Designing a minibinder against a Sphingomonas DUF192 protein

The target was a DUF192 domain-containing protein from Sphingomonas, possibly a single domain of it. Its binding site consisted mostly of loops, with a short helical stretch alongside.

Target sequence: MRAFFAAALLTLAAPPFAVSAEPMGRAQSLASQPLAIRSGGTVHRFHVEVARTAQEQTTGLMFRRALAGDRGMIFPMQPPRFASFWMKNTLIPLDLLFLRDGGTISSIAPMATPLSLAPIDSIEPVVAVLELKGGEAARRGIKPGDVVTWQASPLRERPDKG

The starting binder, 92 residues long: MKEIVRTVVDEDGEENIVVLREIPGGLAVHLILDKRDILLSLFVYRDKEGEVRTQLNIQKEPGVEVSEEEARRLAEKLLRRYPDVKEEVKRR

A model of the two together, with the target as the first chain:
Amino acid sequence: MRAFFAAALLTLAAPPFAVSAEPMGRAQSLASQPLAIRSGGTVHRFHVEVARTAQEQTTGLMFRRALAGDRGMIFPMQPPRFASFWMKNTLIPLDLLFLRDGGTISSIAPMATPLSLAPIDSIEPVVAVLELKGGEAARRGIKPGDVVTWQASPLRERPDKG
Amino acid sequence: MKEIVRTVVDEDGEENIVVLREIPGGLAVHLILDKRDILLSLFVYRDKEGEVRTQLNIQKEPGVEVSEEEARRLAEKLLRRYPDVKEEVKRR
């Protein structure tokens, strides 16, 4: 007789934040641009996808199974506002960097838990949120107060041609 | 301050999670409607000029339709059924 027991779970006292069941869906692929983070005397360079539309921001990095340490996604906020994010359908841990006007890192939520529905908030209105591979900020020594720069308009559009 | 987390049952019998969390200058009230794949986040805070502001964020799965008016109505309805959260929001 073996009893697997499983722990039973008591869990009932279960955490109030359920972890989602495994997702069914497709990762998106968005246009990338260079991004730099200046931390002390070091400049860390990334290429980040830019999520601009409501649909793109809702999907974010959902369904992605890996993210390279020099890759990420940036979520512009216009006008600046409090950001609230979750890890629904997100299979990999992420660092969330909340950027105030001017690109200074206001706060970092490191190692956000995959699939967690617990809300992750900025501490003030922000102009963007940057998502990196989980643990990358700590590995590079990136901290609140460091400055992120990126180009919102990578190439000036010519009015007489679409 | 901290956060207060409650499981609440709506009119349809569905369990939802309400999070009340202190933020600098105000409060965040999150409604996690897991069965509908919606996160509603209401921020009530004082801005740099000292004025009270509110902000409503809606996170949802692609393809889910919820208007801002419907989201606000859901939030109000849920807060009415949860007096200690409502009382804390009222203090702001």

The binder laid its beta strands across two target segments, R81 to N89 and L117 to I123, which mix aromatic, polar and charged side chains. All structures and effects described here were computed rather than measured. Each design made one substitution in the template, meaning the best design up to that point.

We begin with K60R, in the binder's fifth strand, where lysine only grazed the target's T58. In this variant, the binder's predicted hold on the target was stronger, and it became the template. Arginine brushed the target's T58, M62 and W86, while binder P62 settled against T59 and M62. Its longer reach may have helped seat the neighboring loop.

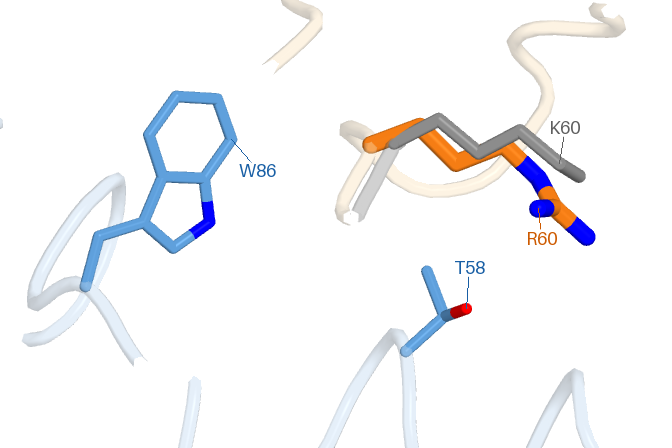
K60R near the target's T58 and W86, with the old side chain gray, the new one orange and target residues blue. Throughout, dashed lines are the polar contacts of just the one model drawn; some don't hold up in repeat predictions, and the text doesn't count them.

P62Q changed that loop proline, which rested on the target's T58, T59 and M62. The short version: likely worse binding. Glutamine lay against the target's Q55 instead, hydrogen bonding to it through the binder backbone, and binder L39 and E61 lost packing against P119 and K88. Proline's rigid ring probably held the loop in a useful shape.

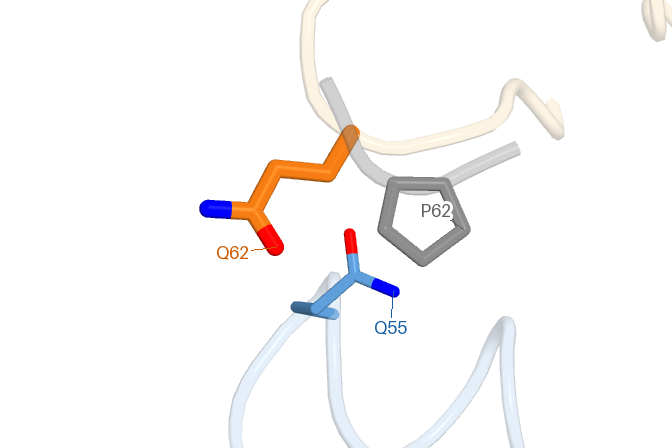
P62Q beside the target's Q55, with the old binder laid onto the new pose.

Q59V replaced a fifth-strand glutamine in light contact with the target's S84, F85 and W86. The predicted binding verdict was unfavorable. Valine did press against W86, and binder H30 gained packing with D121, but a short nonpolar side chain may have been a poor partner for the polar groups around S84.

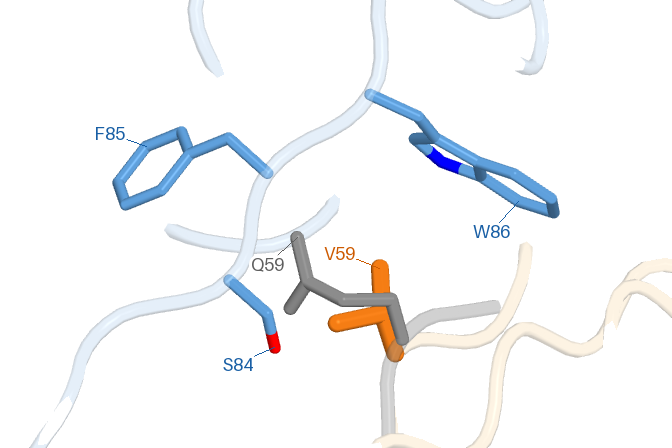
Q59V with the target's S84, F85 and W86.

H30E altered a third-strand histidine that lay against the target's P119 and hydrogen bonded to D121. Of the two, template and variant, the better predicted binder was the template. Glutamate kept the P119 contact and found a hydrogen bond to S84, and binder E61 formed a salt bridge with K88. But trading the bond to D121 for a nearby like charge probably cost more.

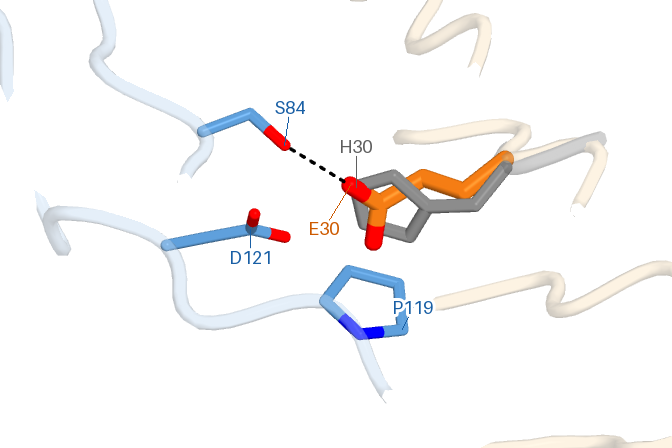
H30E with the target's S84, P119 and D121.

H30L put leucine in place of the same histidine, the partner of P119 and D121. The modelled hold on the target was much weaker. Leucine touched both residues but could not hydrogen bond, and binder F43 lost contact with S84, although V19 and I32 picked up the target's F17. Both substitutions suggested that D121 needed a hydrogen bond donor here, and covering it with a nonpolar group seemed especially costly.

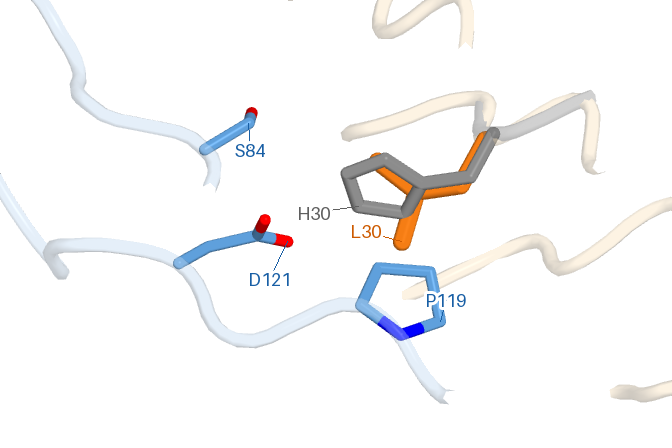
H30L with the target's S84, P119 and D121, the old binder laid onto the new pose.

I23V shortened a second-strand isoleucine that leaned on the target's F82. In brief, binding was likely unchanged, and the template stayed. Valine still reached F82, so the extra methyl group seemed dispensable. The salt bridge from binder E61 to K88 appeared here too, without evident benefit.

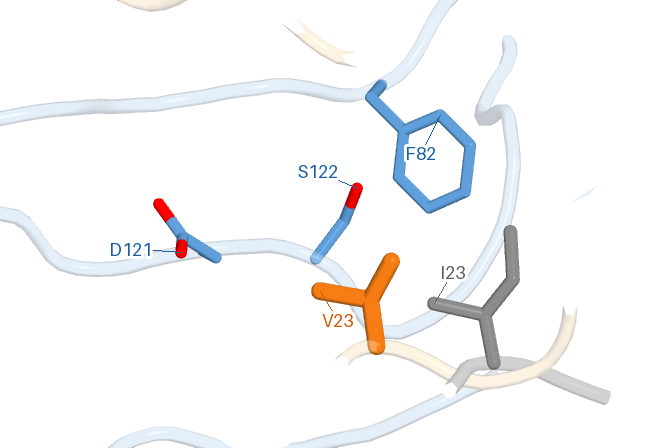
I23V with the target's F82, D121 and S122.

R21M, on the same strand, replaced an arginine that formed a salt bridge with the target's D121 and a hydrogen bond to the backbone of P119. The computed verdict was strongly unfavorable. The variant could not be placed reliably on the target, so its contacts were unknown. Methionine is long but has neither the charge nor the donors of arginine, which probably anchored this part of the interface.

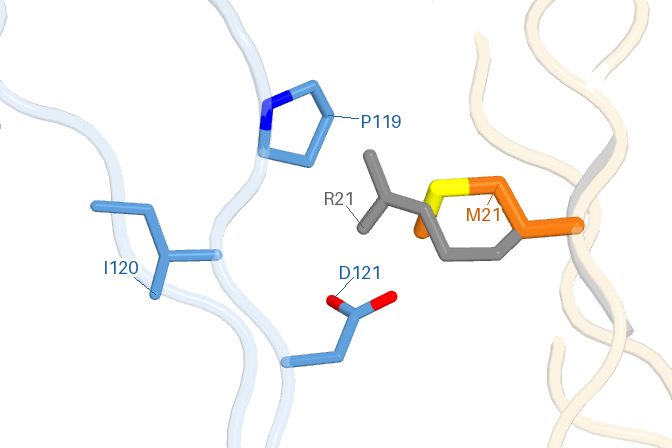
R21M laid onto the earlier design's pose, with the target's P119, I120 and D121.

R60V revisited the arginine that brushed the target's T58, M62 and W86. Between template and variant, the template was expected to bind better. Valine kept only a faint contact with T58. Since arginine had also outdone lysine, reach across this edge of the site seemed to matter.

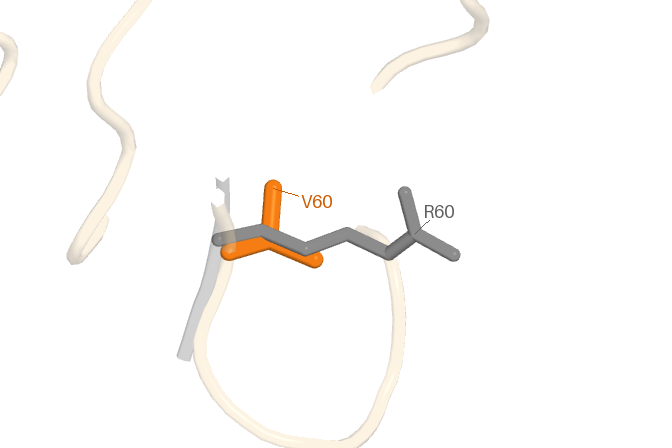
R60V, with the old binder laid onto the new pose and no target residue close enough to draw.

L31K changed a third-strand leucine with no consistent target contact. The binder's predicted hold was stronger, and this design became the template, carrying K60R with it. Lysine made no consistent contact either. Elsewhere, binder E61 gained its salt bridge to K88 and I32 lost touch with P119. That bridge had also appeared in designs that did not improve, so the contacts left the gain unexplained.

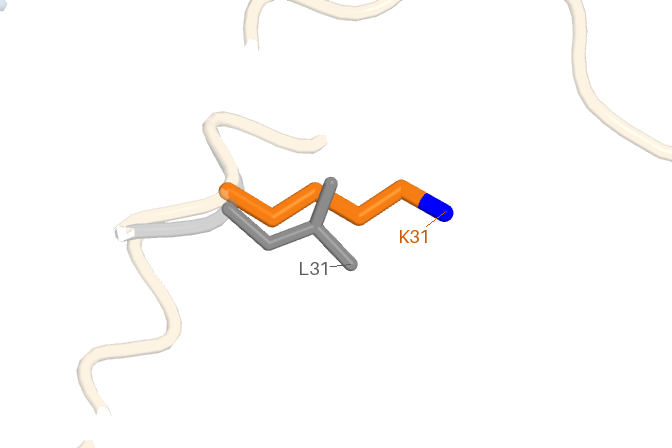
L31K, with no target residue close enough to draw.

Q55L replaced the binder's fifth-strand glutamine, which lay against the target's R81 and F82 and hydrogen bonded to the F82 backbone. The short version: likely much worse binding. No trustworthy arrangement of the complex emerged. Leucine offers similar bulk without the amide, suggesting that the backbone hydrogen bond helped hold the binder in position.

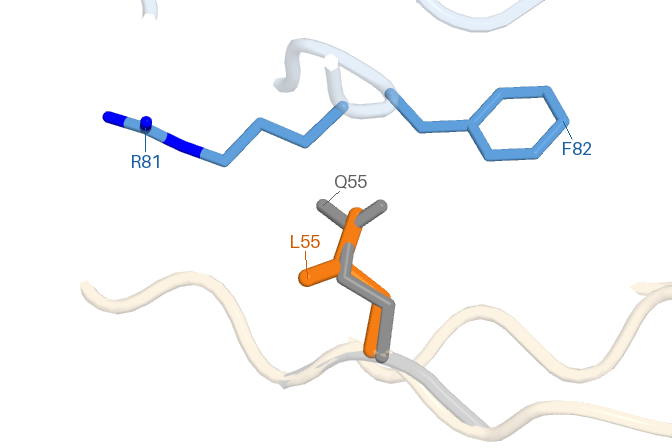
Q55L laid onto the earlier design's pose, with the target's R81 and F82.

I38R changed a fourth-strand isoleucine that only skimmed the target's W86. The predicted verdict was strongly unfavorable. Arginine skimmed W86 too, but the binder shifted, and its E61 lost a hydrogen bond to N89. New contacts from binder I4, L20 and I32 to the target's F5, F4 and P119 did not compensate. Isoleucine may have supported the binder's own fold in a way a long, charged residue could not.

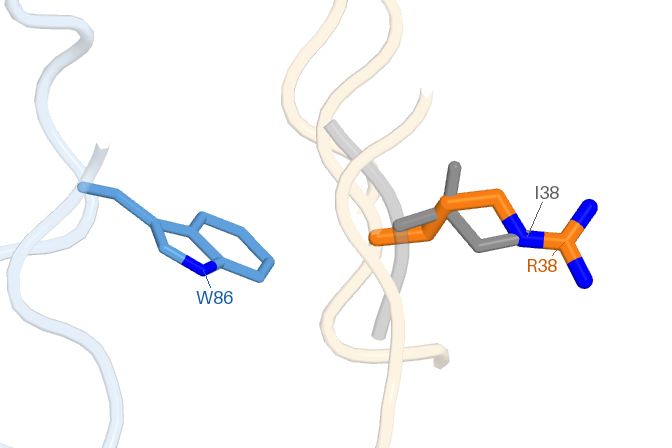
I38R near the target's W86, with the old binder laid onto the new pose.

Next door, D37G removed an aspartate that sat against the target's K88 and formed a salt bridge with it. Of the two designs, the better predicted binder was the variant, which became the new template. Glycine made only glancing contact with W86 and K88, and binder I32 regained P119. With binder D34 and E61 also pairing with K88, the aspartate may have been redundant, and glycine may have let the strand settle better.

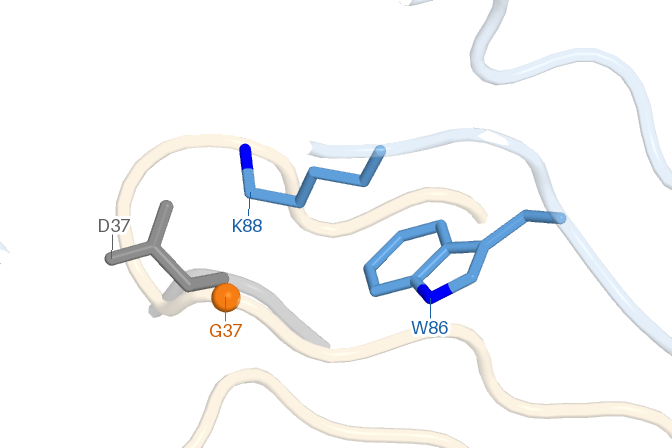
D37G with the target's W86 and K88.

E61G removed the loop glutamate that lay along the target's K88, formed a salt bridge with it and hydrogen bonded to N89. The modelled hold on the target was weaker. Glycine scarcely reached T58, W86 and K88, the binder moved, and its P62 came off T58 and T59. This acid apparently tethered the loop as well as supplying charge.

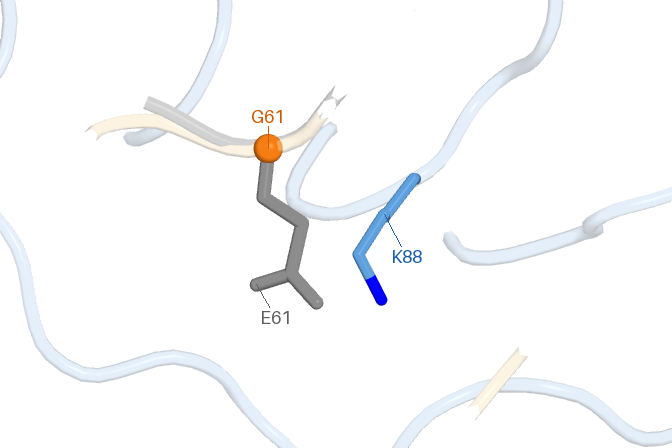
E61G near the target's K88, with the old binder laid onto the new pose.

L39Y enlarged a fourth-strand leucine that contacted both W86 and P119 of the target. In short, binding was likely far worse. Tyrosine kept only W86 and the binder shifted, with its D34 leaving L117 and its E61 losing the packing against K88 and the bond to N89. The ring was probably too large for the space leucine had filled.

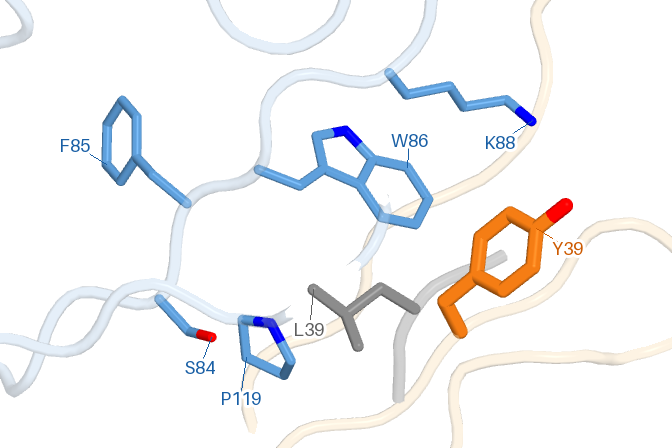
L39Y with the target's S84, F85, W86, K88 and P119.

A75G changed an alanine in the binder's helix that had no lasting target contact. The computed verdict was neutral, and the template was kept. Glycine also stayed clear of the target. The binder shifted and its V19 and I32 met the target's F17, but those contacts brought no apparent advantage.

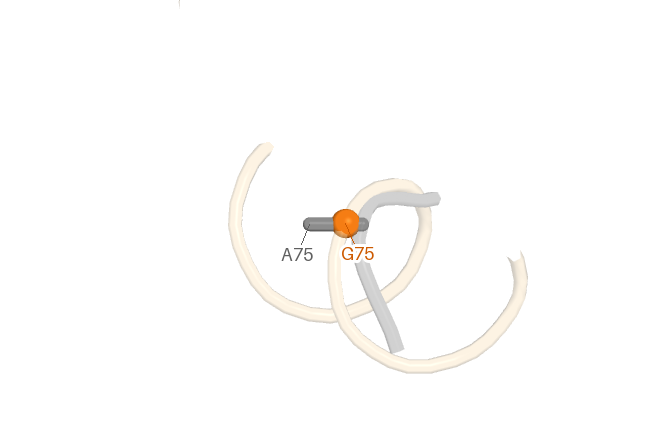
A75G, with the old binder laid onto the new pose and no target residue close enough to draw.

K35R exchanged a binder loop lysine that had no regular partner on the target. Neither template nor variant was predicted to be the better binder, so the template stood. Arginine found no partner either, as might be expected for a like-charged swap outside the interface.

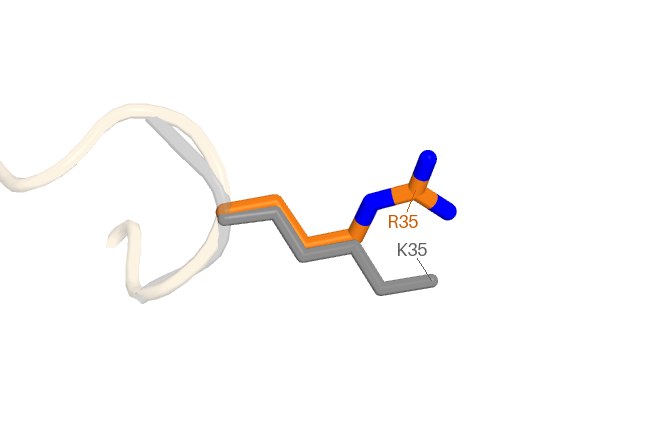
K35R, with no target residue close enough to draw.

The best design overall was therefore L31K/D37G/K60R. It was predicted to bind far better than the starting design, and its interface was modelled with confidence.

Final sequence: MKEIVRTVVDEDGEENIVVLREIPGGLAVHKILDKRGILLSLFVYRDKEGEVRTQLNIQREPGVEVSEEEARRLAEKLLRRYPDVKEEVKRR

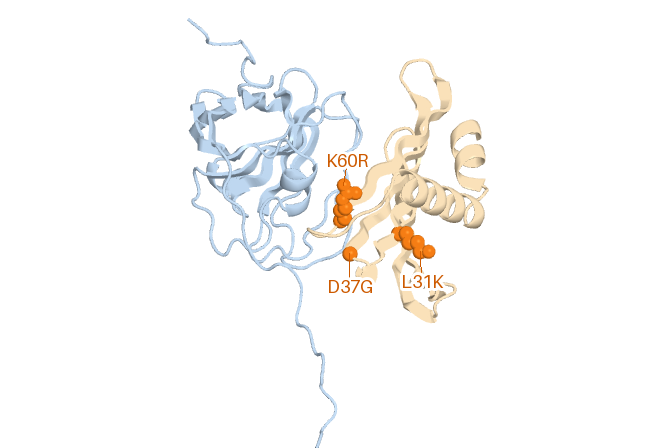
The final complex, with the target pale blue, the binder pale orange and the side chains that differ from the start as orange spheres.

So what did this target want from a binder? The predictions favored polar side chains matched to specific partners: a positive charge at binder position 21 and a hydrogen bond donor at 30 for the target's D121, an amide at 55 for the F82 backbone, and an acid at 61 for K88 and N89. They also favored glutamine at 59, which in the final model hydrogen bonded to the S84 backbone. Binder S41 and N57 added hydrogen bonds, and F43 and Y45 covered the target's F82, though these were never varied.

For packing, the predictions favored leucine at binder position 39 against the target's W86 and P119, proline at 62 against T58, T59 and M62, and either isoleucine or valine at 23 against F82. At the margins they preferred arginine at 60, glycine at 37 and, for unclear reasons, lysine at 31. They argued against an acid or a nonpolar group facing D121, nonpolar replacements for the binder's glutamines at 55 and 59, a bulky ring at 39, arginine at 38, and losing the side chains that held the loop at 61 and 62.